Walk-through of a computed minibinder series against a phage tail assembly protein

The target is a phage tail assembly protein from Enterobacterales; the sequence shown may be only one domain of it.

Target sequence: MEKHALLYGVKVGDKVHTDFMVRIPVVRDTIEALRLTDEACGTTEGAAAGMYYRVAVMAQAITALGDLPKEAITPELLLDELNDDDFDIIDAQIEAIKKKRMDSNSSSAVTEPSSSPSDGTASASSKSAE

Starting design, a 72-residue minibinder: GLEEEAELYVVASFYLARRLRGFDREGDREMYDYVLEHYQNLMRAFQRFLRENPELRPFAEERIREERRRSQ

Computed backbone of the complex, before any changes:
Amino acid sequence: MEKHALLYGVKVGDKVHTDFMVRIPVVRDTIEALRLTDEACGTTEGAAAGMYYRVAVMAQAITALGDLPKEAITPELLLDELNDDDFDIIDAQIEAIKKKRMDSNSSSAVTEPSSSPSDGTASASSKSAE
Amino acid sequence: GLEEEAELYVVASFYLARRLRGFDREGDREMYDYVLEHYQNLMRAFQRFLRENPELRPFAEERIREERRRSQ
């Protein structure tokens, strides 16, 4: 796992934590986030419960956030301190890890040059920037 | 046990589906795409669970019907 940086970071006390590491969330993280949401919001439907779920999944997937202990990385912390741009950065990193794992399994497929004459090495091939 | 796990899959799938409809109605494409991926992963895991435990399929289908009625 590699460390990555947030744009704004998460403030706890006087510290702003900007380095993070994530793993790919698995279905158990989704189920756990739903349980946390049910406990915190009850069975209420609506935007508040949906927001809680959103940040609860993120809290499960974050393996490091600055020097915070894992148990401090809670849905409430993220609801109060994580902005939308940083949420997207974390989500994008999770997607990047998924793609790297798939490419590693396929061994070198990621460096395949454009072989289609009509394709011209456009979109997906350019992601091989290392 | 396994029946409890199957029920968690069902409840989670309906919750996520409801969130997708909400984000779609609100026009929040970013959150829609975010939740859609979680929903797809959950459904893939659920189908795998049912493949590995085929005797639970009627139980899961009954719980799906119950949850559909609750969500209506």

Every structure and every outcome described here was computed, and none was measured in the laboratory.

1. The first design carried L16I/R18H, two substitutions in the binder's helix 1. Its predicted binding was reduced, so the starting design remained the incumbent. In the incumbent, L16 made only light contact with the target's T30 and Y53, while R18 lay against the target's E45 and formed a salt bridge with it. The model could not place the altered binder reliably, so there were no new contacts to compare with the old ones. Histidine is shorter than arginine and often uncharged, so a weakened pairing with E45 may have contributed. Because the two substitutions came together, neither can be blamed alone.

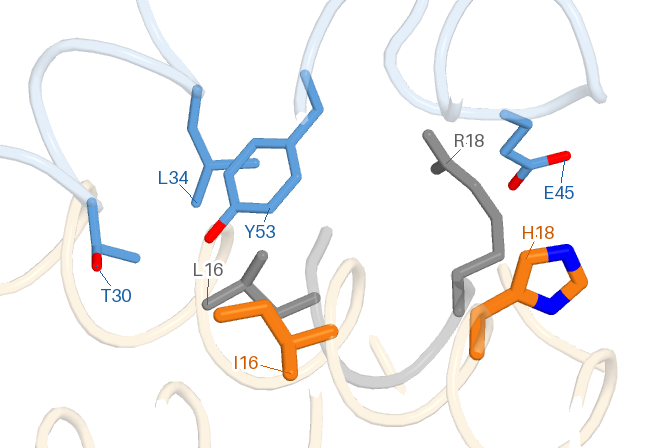
L16I/R18H, with the old side chains in gray, the new ones in orange and the target's T30, L34, E45 and Y53 in blue. Throughout, dashed lines are the polar contacts of just the one model drawn; the description keeps to bonds found in a majority of the models.

2. The next design carried A12S/L16G, again in helix 1 of the binder. It was a poorer predicted binder than the incumbent, which stayed in place. A12 had sat lightly against the target's I31 and L34, and L16 had touched T30 and Y53. Once more the model gave no dependable placement, so the fate of these contacts is unknown. One plausible reason is that L16G removed a whole hydrophobic side chain, and glycine also tends to loosen a helix. A12S was a much smaller change, but the pair does not show how much each substitution mattered.

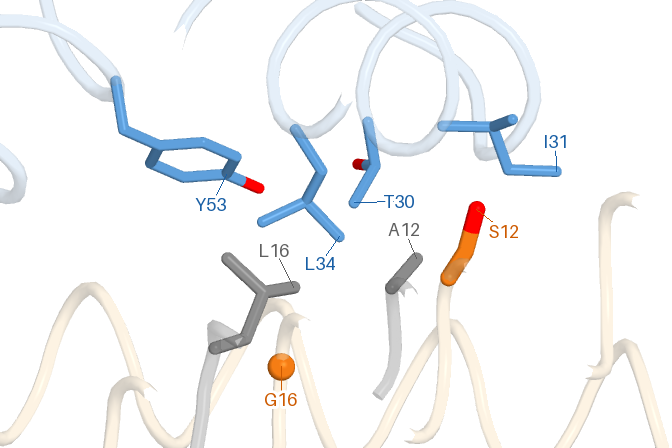
A12S/L16G, drawn with the target's T30, I31, L34 and Y53.

3. A single substitution followed, A12F, at the same helix 1 position. Predicted binding was reduced, and the incumbent was kept. The alanine had made slight contact with I31 and L34, two hydrophobic residues on a helix of the target. No trustworthy pose came back for the phenylalanine version, so its contacts cannot be described. Phenylalanine is hydrophobic, as those neighbors are, but it is far bulkier than alanine. The likeliest inference is therefore one of size: a large ring may not have fitted where a very small side chain had been.

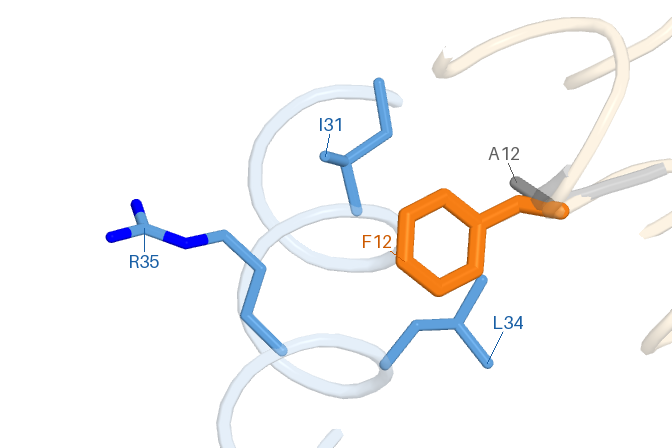
A12F, with the variant laid onto the earlier design's pose, beside the target's I31, L34 and R35.

4. This design carried F23Y/S71E, one substitution in helix 1 and one in helix 3 of the binder. Its predicted binding was improved, and it became the incumbent, so both substitutions were carried forward. F23 had made no lasting contact with the target, whereas Y23 touched G50, on a target helix, lightly. Position 71 had no steady contact either before or after the change. These contacts are too slight to explain the gain, and since the substitutions were made together, the credit cannot be divided between them.

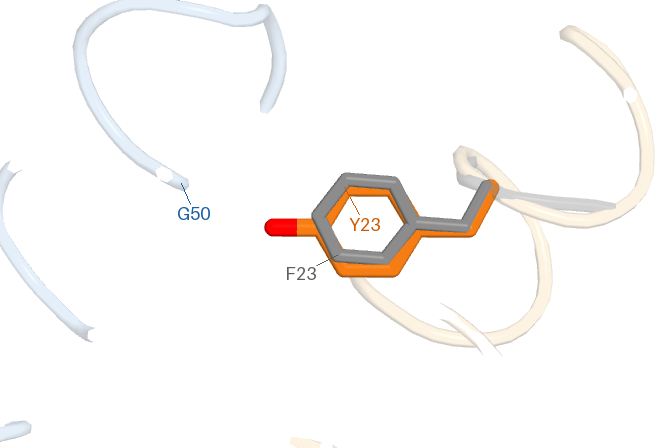
F23Y, with the old binder laid onto the new pose, near the target's G50.

5. The next design carried E37Q, in helix 2 of the binder. It was a poorer predicted binder, and the incumbent from the previous paragraph stayed. E37 had formed a salt bridge with the target's K98. Glutamine is close to glutamate in size but carries no charge, so that salt bridge was lost, and Q37 only brushed against E95 and K98. The binder also shifted in its predicted pose. The lost charge pairing may have played a part, but with the whole pose moving, the contacts at this one position do not settle the cause.

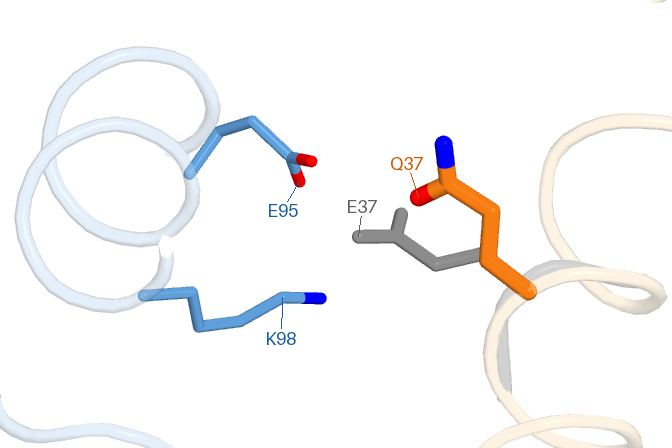
E37Q, with the old binder laid onto the new pose, beside the target's E95 and K98.

6. Here the substitution was L8D, near the start of helix 1 of the binder. Predicted binding was improved, and the design became the incumbent, with D8 added to Y23 and E71. In the previous incumbent, L8 had made no steady contact with the target. D8 formed a salt bridge with the target's R28 and also lay against I31. The neighboring Y9 gained packing on I31 as well. A reasonable inference is that a negative charge suited this position because a positively charged arginine was within reach, which leucine could not exploit.

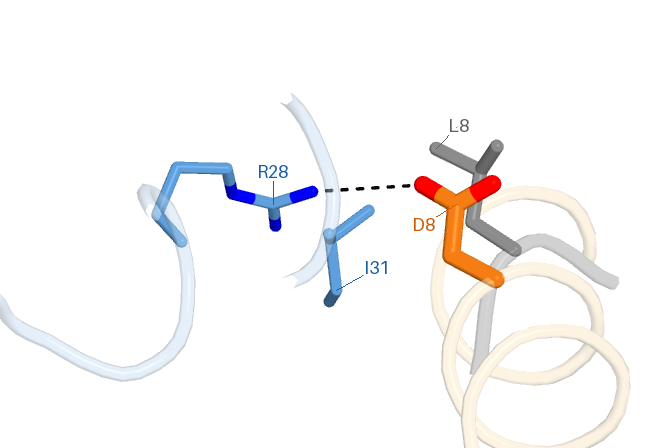
L8D, drawn with the target's R28 and I31.

7. This design carried R19M, also in helix 1. It was a far better predicted binder than the incumbent and took its place, so M19 was carried forward. The side chain of R19 had made an H-bond to the backbone of T44, in a loop of the target, and had packed on the same residue. M19 gave up that H-bond, but it packed on both T44 and Y53. The pose shifted too, and the binder's Y15 gained an H-bond to the target's D38. Methionine is uncharged and hydrophobic, so it probably suited the aromatic side chain of Y53 better than arginine did, although the shift and the new Y15 contact may share in the gain.

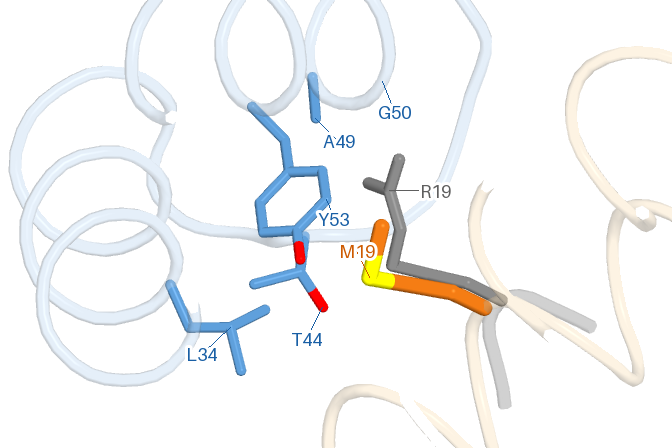
R19M, drawn with the target's L34, T44, A49, G50 and Y53.

8. The substitution in this design was Y15H, in the middle of helix 1. Predicted binding was essentially unchanged, and the incumbent was retained. Y15 had packed on the target's L34, D38 and T44 and had made an H-bond to D38. H15 kept the packing on all three residues, while its H-bond went to T44 instead, in a slightly different pose. Histidine, like tyrosine, is a ring that can form H-bonds, so one set of contacts may have stood in for the other.

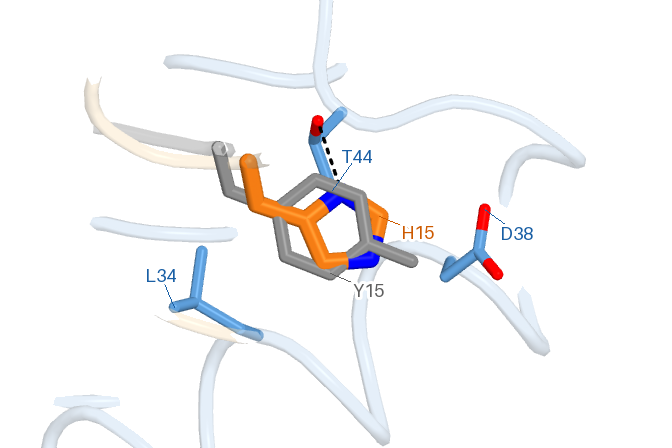
Y15H, drawn with the target's L34, D38 and T44.

9. The next design carried Y34L/N41Y, both in helix 2 of the binder. Its predicted binding was reduced, and the incumbent stayed. Y34 had packed on the target's Y53 and R54; L34 of the binder kept only the contact with R54. At the other position, N41 had barely met V27, whereas Y41 packed on V26 and V27. The binder's Y23 also gained an H-bond to the backbone of G46 as the pose shifted. These gains did not make up the deficit. The loss of an aromatic side chain beside Y53 is a possible reason, but the paired change leaves that unproven.

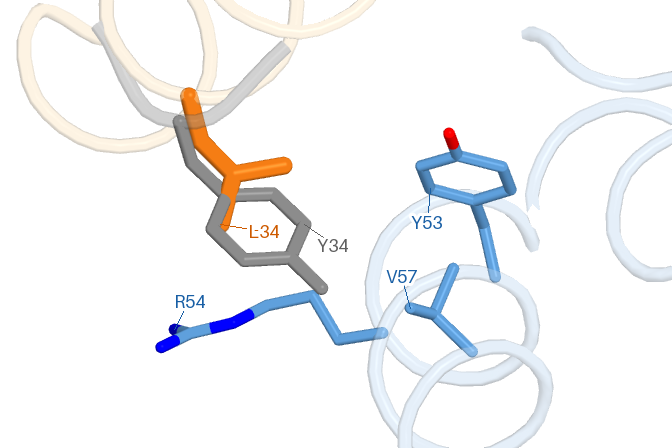
Y34L, from the design Y34L/N41Y, with the target's Y53, R54 and V57.

10. Helix 2 was changed again, this time with Y34Q/L42F. Predicted binding was strongly reduced, and the incumbent was kept. In the incumbent, Y34 packed on the target's Y53 and R54, and L42 packed on V27 and I31, a hydrophobic patch. The model found no reliable arrangement for the new pair, so neither replacement's contacts can be read. Q34 put a polar side chain where an aromatic one had been, and F42 put a larger side chain where leucine had already been packed. Either could have done harm, and this design does not separate them.

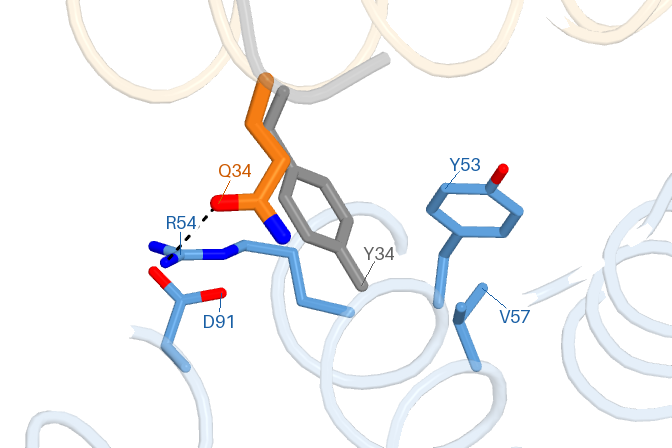
Y34Q, from the design Y34Q/L42F, with the target's Y53, R54, V57 and D91.

11. This design carried E37N, at the helix 2 position where glutamine had been tried. Its predicted binding was essentially unchanged, and the incumbent remained. E37 formed a salt bridge with the target's K98 but also sat close to E95, which carries the same negative charge. N37 had no charge, lost the salt bridge and met K98 only lightly, in a shifted pose. The salt bridge therefore did not look essential here. E37Q had lost it too and had fared worse, though against an earlier incumbent, and the contacts do not explain the difference.

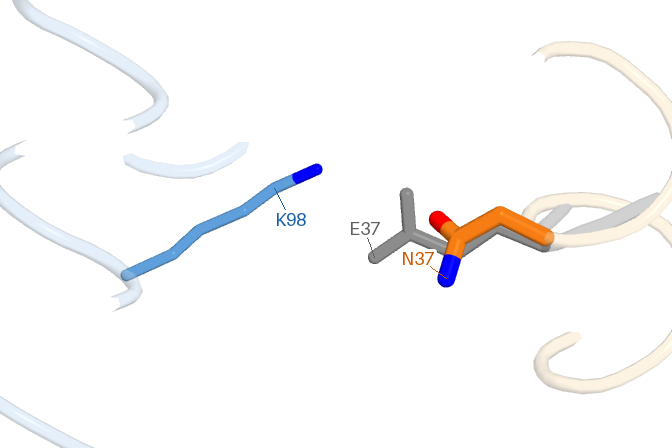
E37N, drawn with the target's K98.

12. The next design carried Y15I/H38N, one substitution in helix 1 and one in helix 2. Predicted binding was about the same as before, and the incumbent stayed. I15 still packed on the target's L34 and T44 but lost both the packing on D38 and the H-bond to it. N38 kept the H-bond to Y53 that H38 had made, but not the packing on Y53 and V57. The pose shifted as well. Contacts were lost without a predicted cost, perhaps because isoleucine, being hydrophobic, still suited L34. A small effect of one substitution could also have hidden an opposite effect of the other.

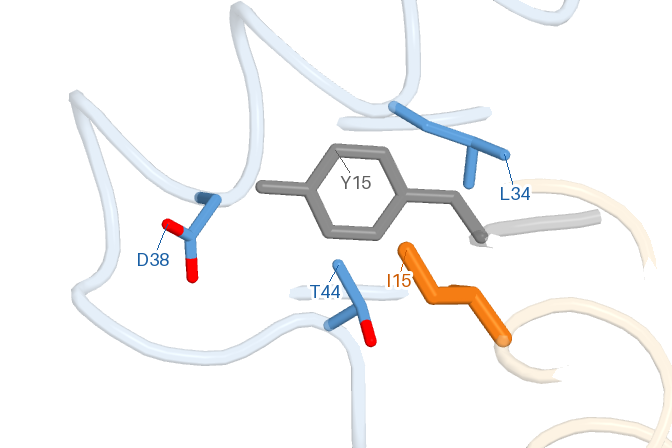
Y15I, from the design Y15I/H38N, with the target's L34, D38 and T44.

13. Here the substitution was Y34N alone. It gave a poorer predicted binder, and the incumbent was kept. The tyrosine's packing on Y53 and R54 shrank to slight contact with both, and the pose shifted. Asparagine is smaller than tyrosine, polar and not aromatic, so it probably could not cover the same surface. With no second substitution present, this result ties the reduction to position 34 itself.

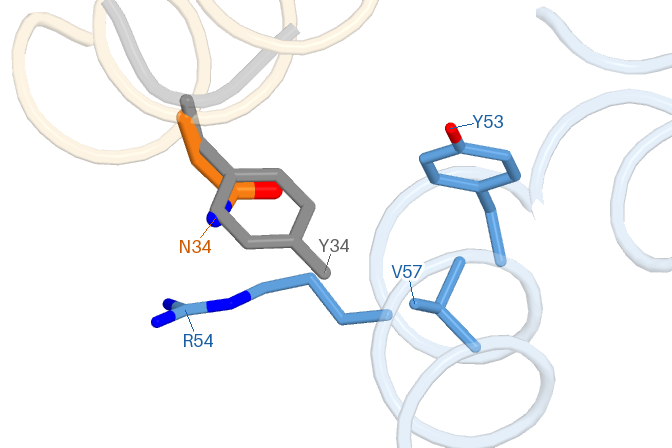
Y34N, drawn with the target's Y53, R54 and V57.

14. This design carried R18L, in helix 1. Predicted binding was essentially unchanged, and the incumbent stayed. R18 had packed on the target's E45, in a loop, and had formed a salt bridge with it. L18 could not form the salt bridge, but it still packed on E45 in a shifted pose. The remaining packing may have been enough, which suggests that the charge pairing added little to predicted binding at this position.

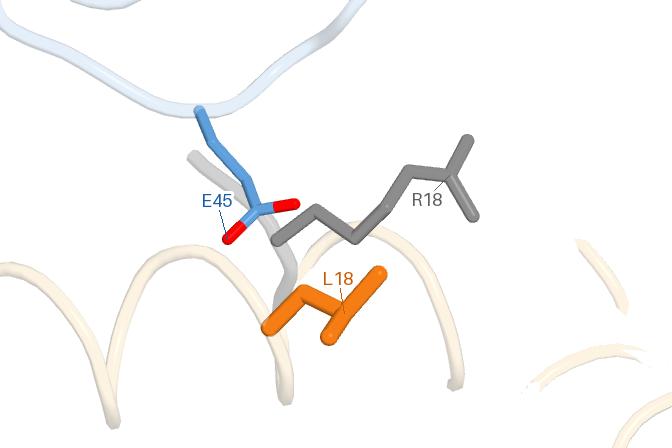
R18L, drawn with the target's E45.

15. The substitution M19T came next, at the position where arginine had earlier given way to methionine. Predicted binding was strongly reduced, and the incumbent was retained. M19 had packed on T44 and Y53. T19 made H-bonds to T44, one of them to its backbone, but lost the packing on both residues, and the pose shifted. Threonine is smaller and more polar than methionine, so the likely reason is the lost hydrophobic contact, which the H-bonds did not replace.

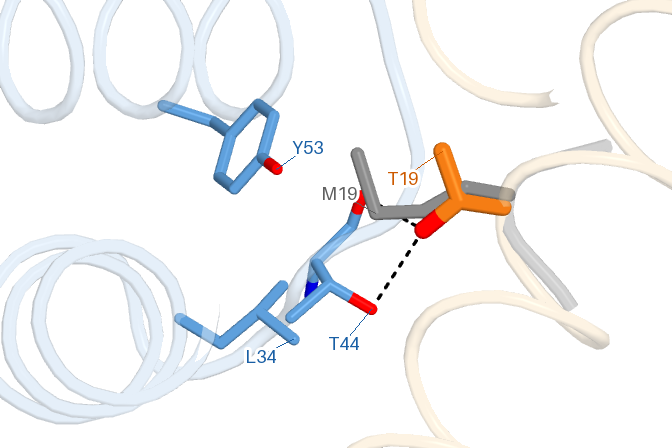
M19T, drawn with the target's L34, T44 and Y53.

16. Y34Q was then tried by itself. Predicted binding was reduced, and the incumbent stayed in place. Q34 still packed on R54 but no longer on Y53, and the pose shifted. Glutamine is fairly long, yet it is polar and lacks an aromatic ring, which probably made it a weak substitute beside Y53. The substitution was thus unfavorable on its own. The larger drop seen with Y34Q/L42F hints that L42F added harm, though L42F was never tested alone.

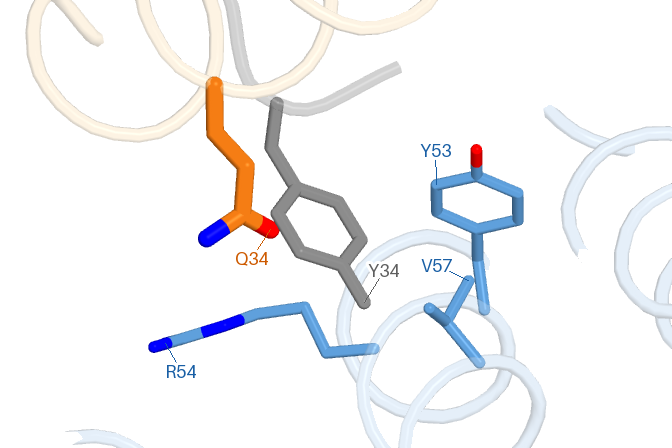
Y34Q as a single substitution, drawn with the target's Y53, R54 and V57.

17. This design carried Y9E/E37A, in helices 1 and 2 of the binder. Its predicted binding was strongly reduced, and the incumbent was kept. Y9 had touched the target's V27 lightly, and E9 touched I31 just as lightly. E37, with its salt bridge to K98 and its unfavorable closeness to E95, gave way to A37, which made no steady contact. The pose shifted too. A charged side chain next to hydrophobic V27 and I31 is a plausible source of trouble, but the pair does not isolate it.

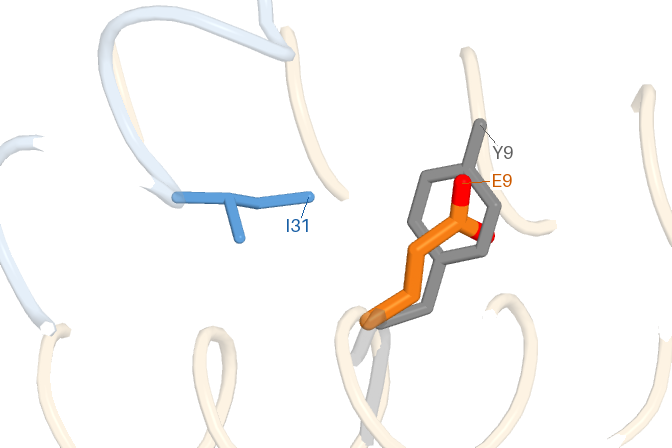
Y9E, from the design Y9E/E37A, with the old binder laid onto the new pose, near the target's I31.

The overall best was therefore the incumbent carrying F23Y, S71E, L8D and R19M, a far better predicted binder than the starting design.

Final design: GLEEEAEDYVVASFYLARMLRGYDREGDREMYDYVLEHYQNLMRAFQRFLRENPELRPFAEERIREERRREQ

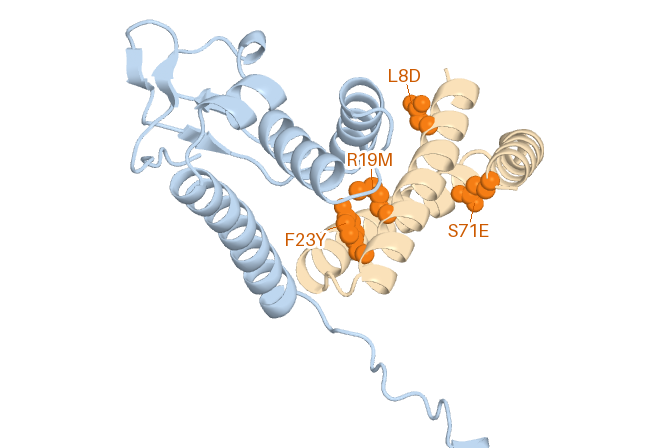
The whole final complex, with the target in pale blue, the binder in pale orange and the side chains that differ from the start as orange spheres.

What this target wants from a binder, as far as the predictions go, is two helices whose side chains match a largely hydrophobic and aromatic surface. Position 19 mattered most clearly: the predictions favor methionine, packed on T44 and Y53, over both arginine and threonine, even though those two could form H-bonds. Position 34 calls for tyrosine against Y53 and R54. Asparagine and glutamine each reduced predicted binding there, and leucine did so alongside N41Y. Position 8 favors aspartate, which can pair with R28. F23Y/S71E is worth keeping as a pair, though its benefit remains unexplained.

Other positions gave more freedom. Position 15 accepted histidine, and also isoleucine when paired with H38N. Position 18 accepted leucine, so its salt bridge with E45 seems dispensable. Position 37 is unsettled, since asparagine was tolerated but glutamine was not.

The predictions advise against a bulky phenylalanine at position 12. They also give reason for caution about changing L16 or L42, or placing a negative charge at position 9, but those substitutions were only tried in pairs. The broader lesson is that an added H-bond or salt bridge helped only when it did not cost good packing, and that packing around Y53 deserves protection first.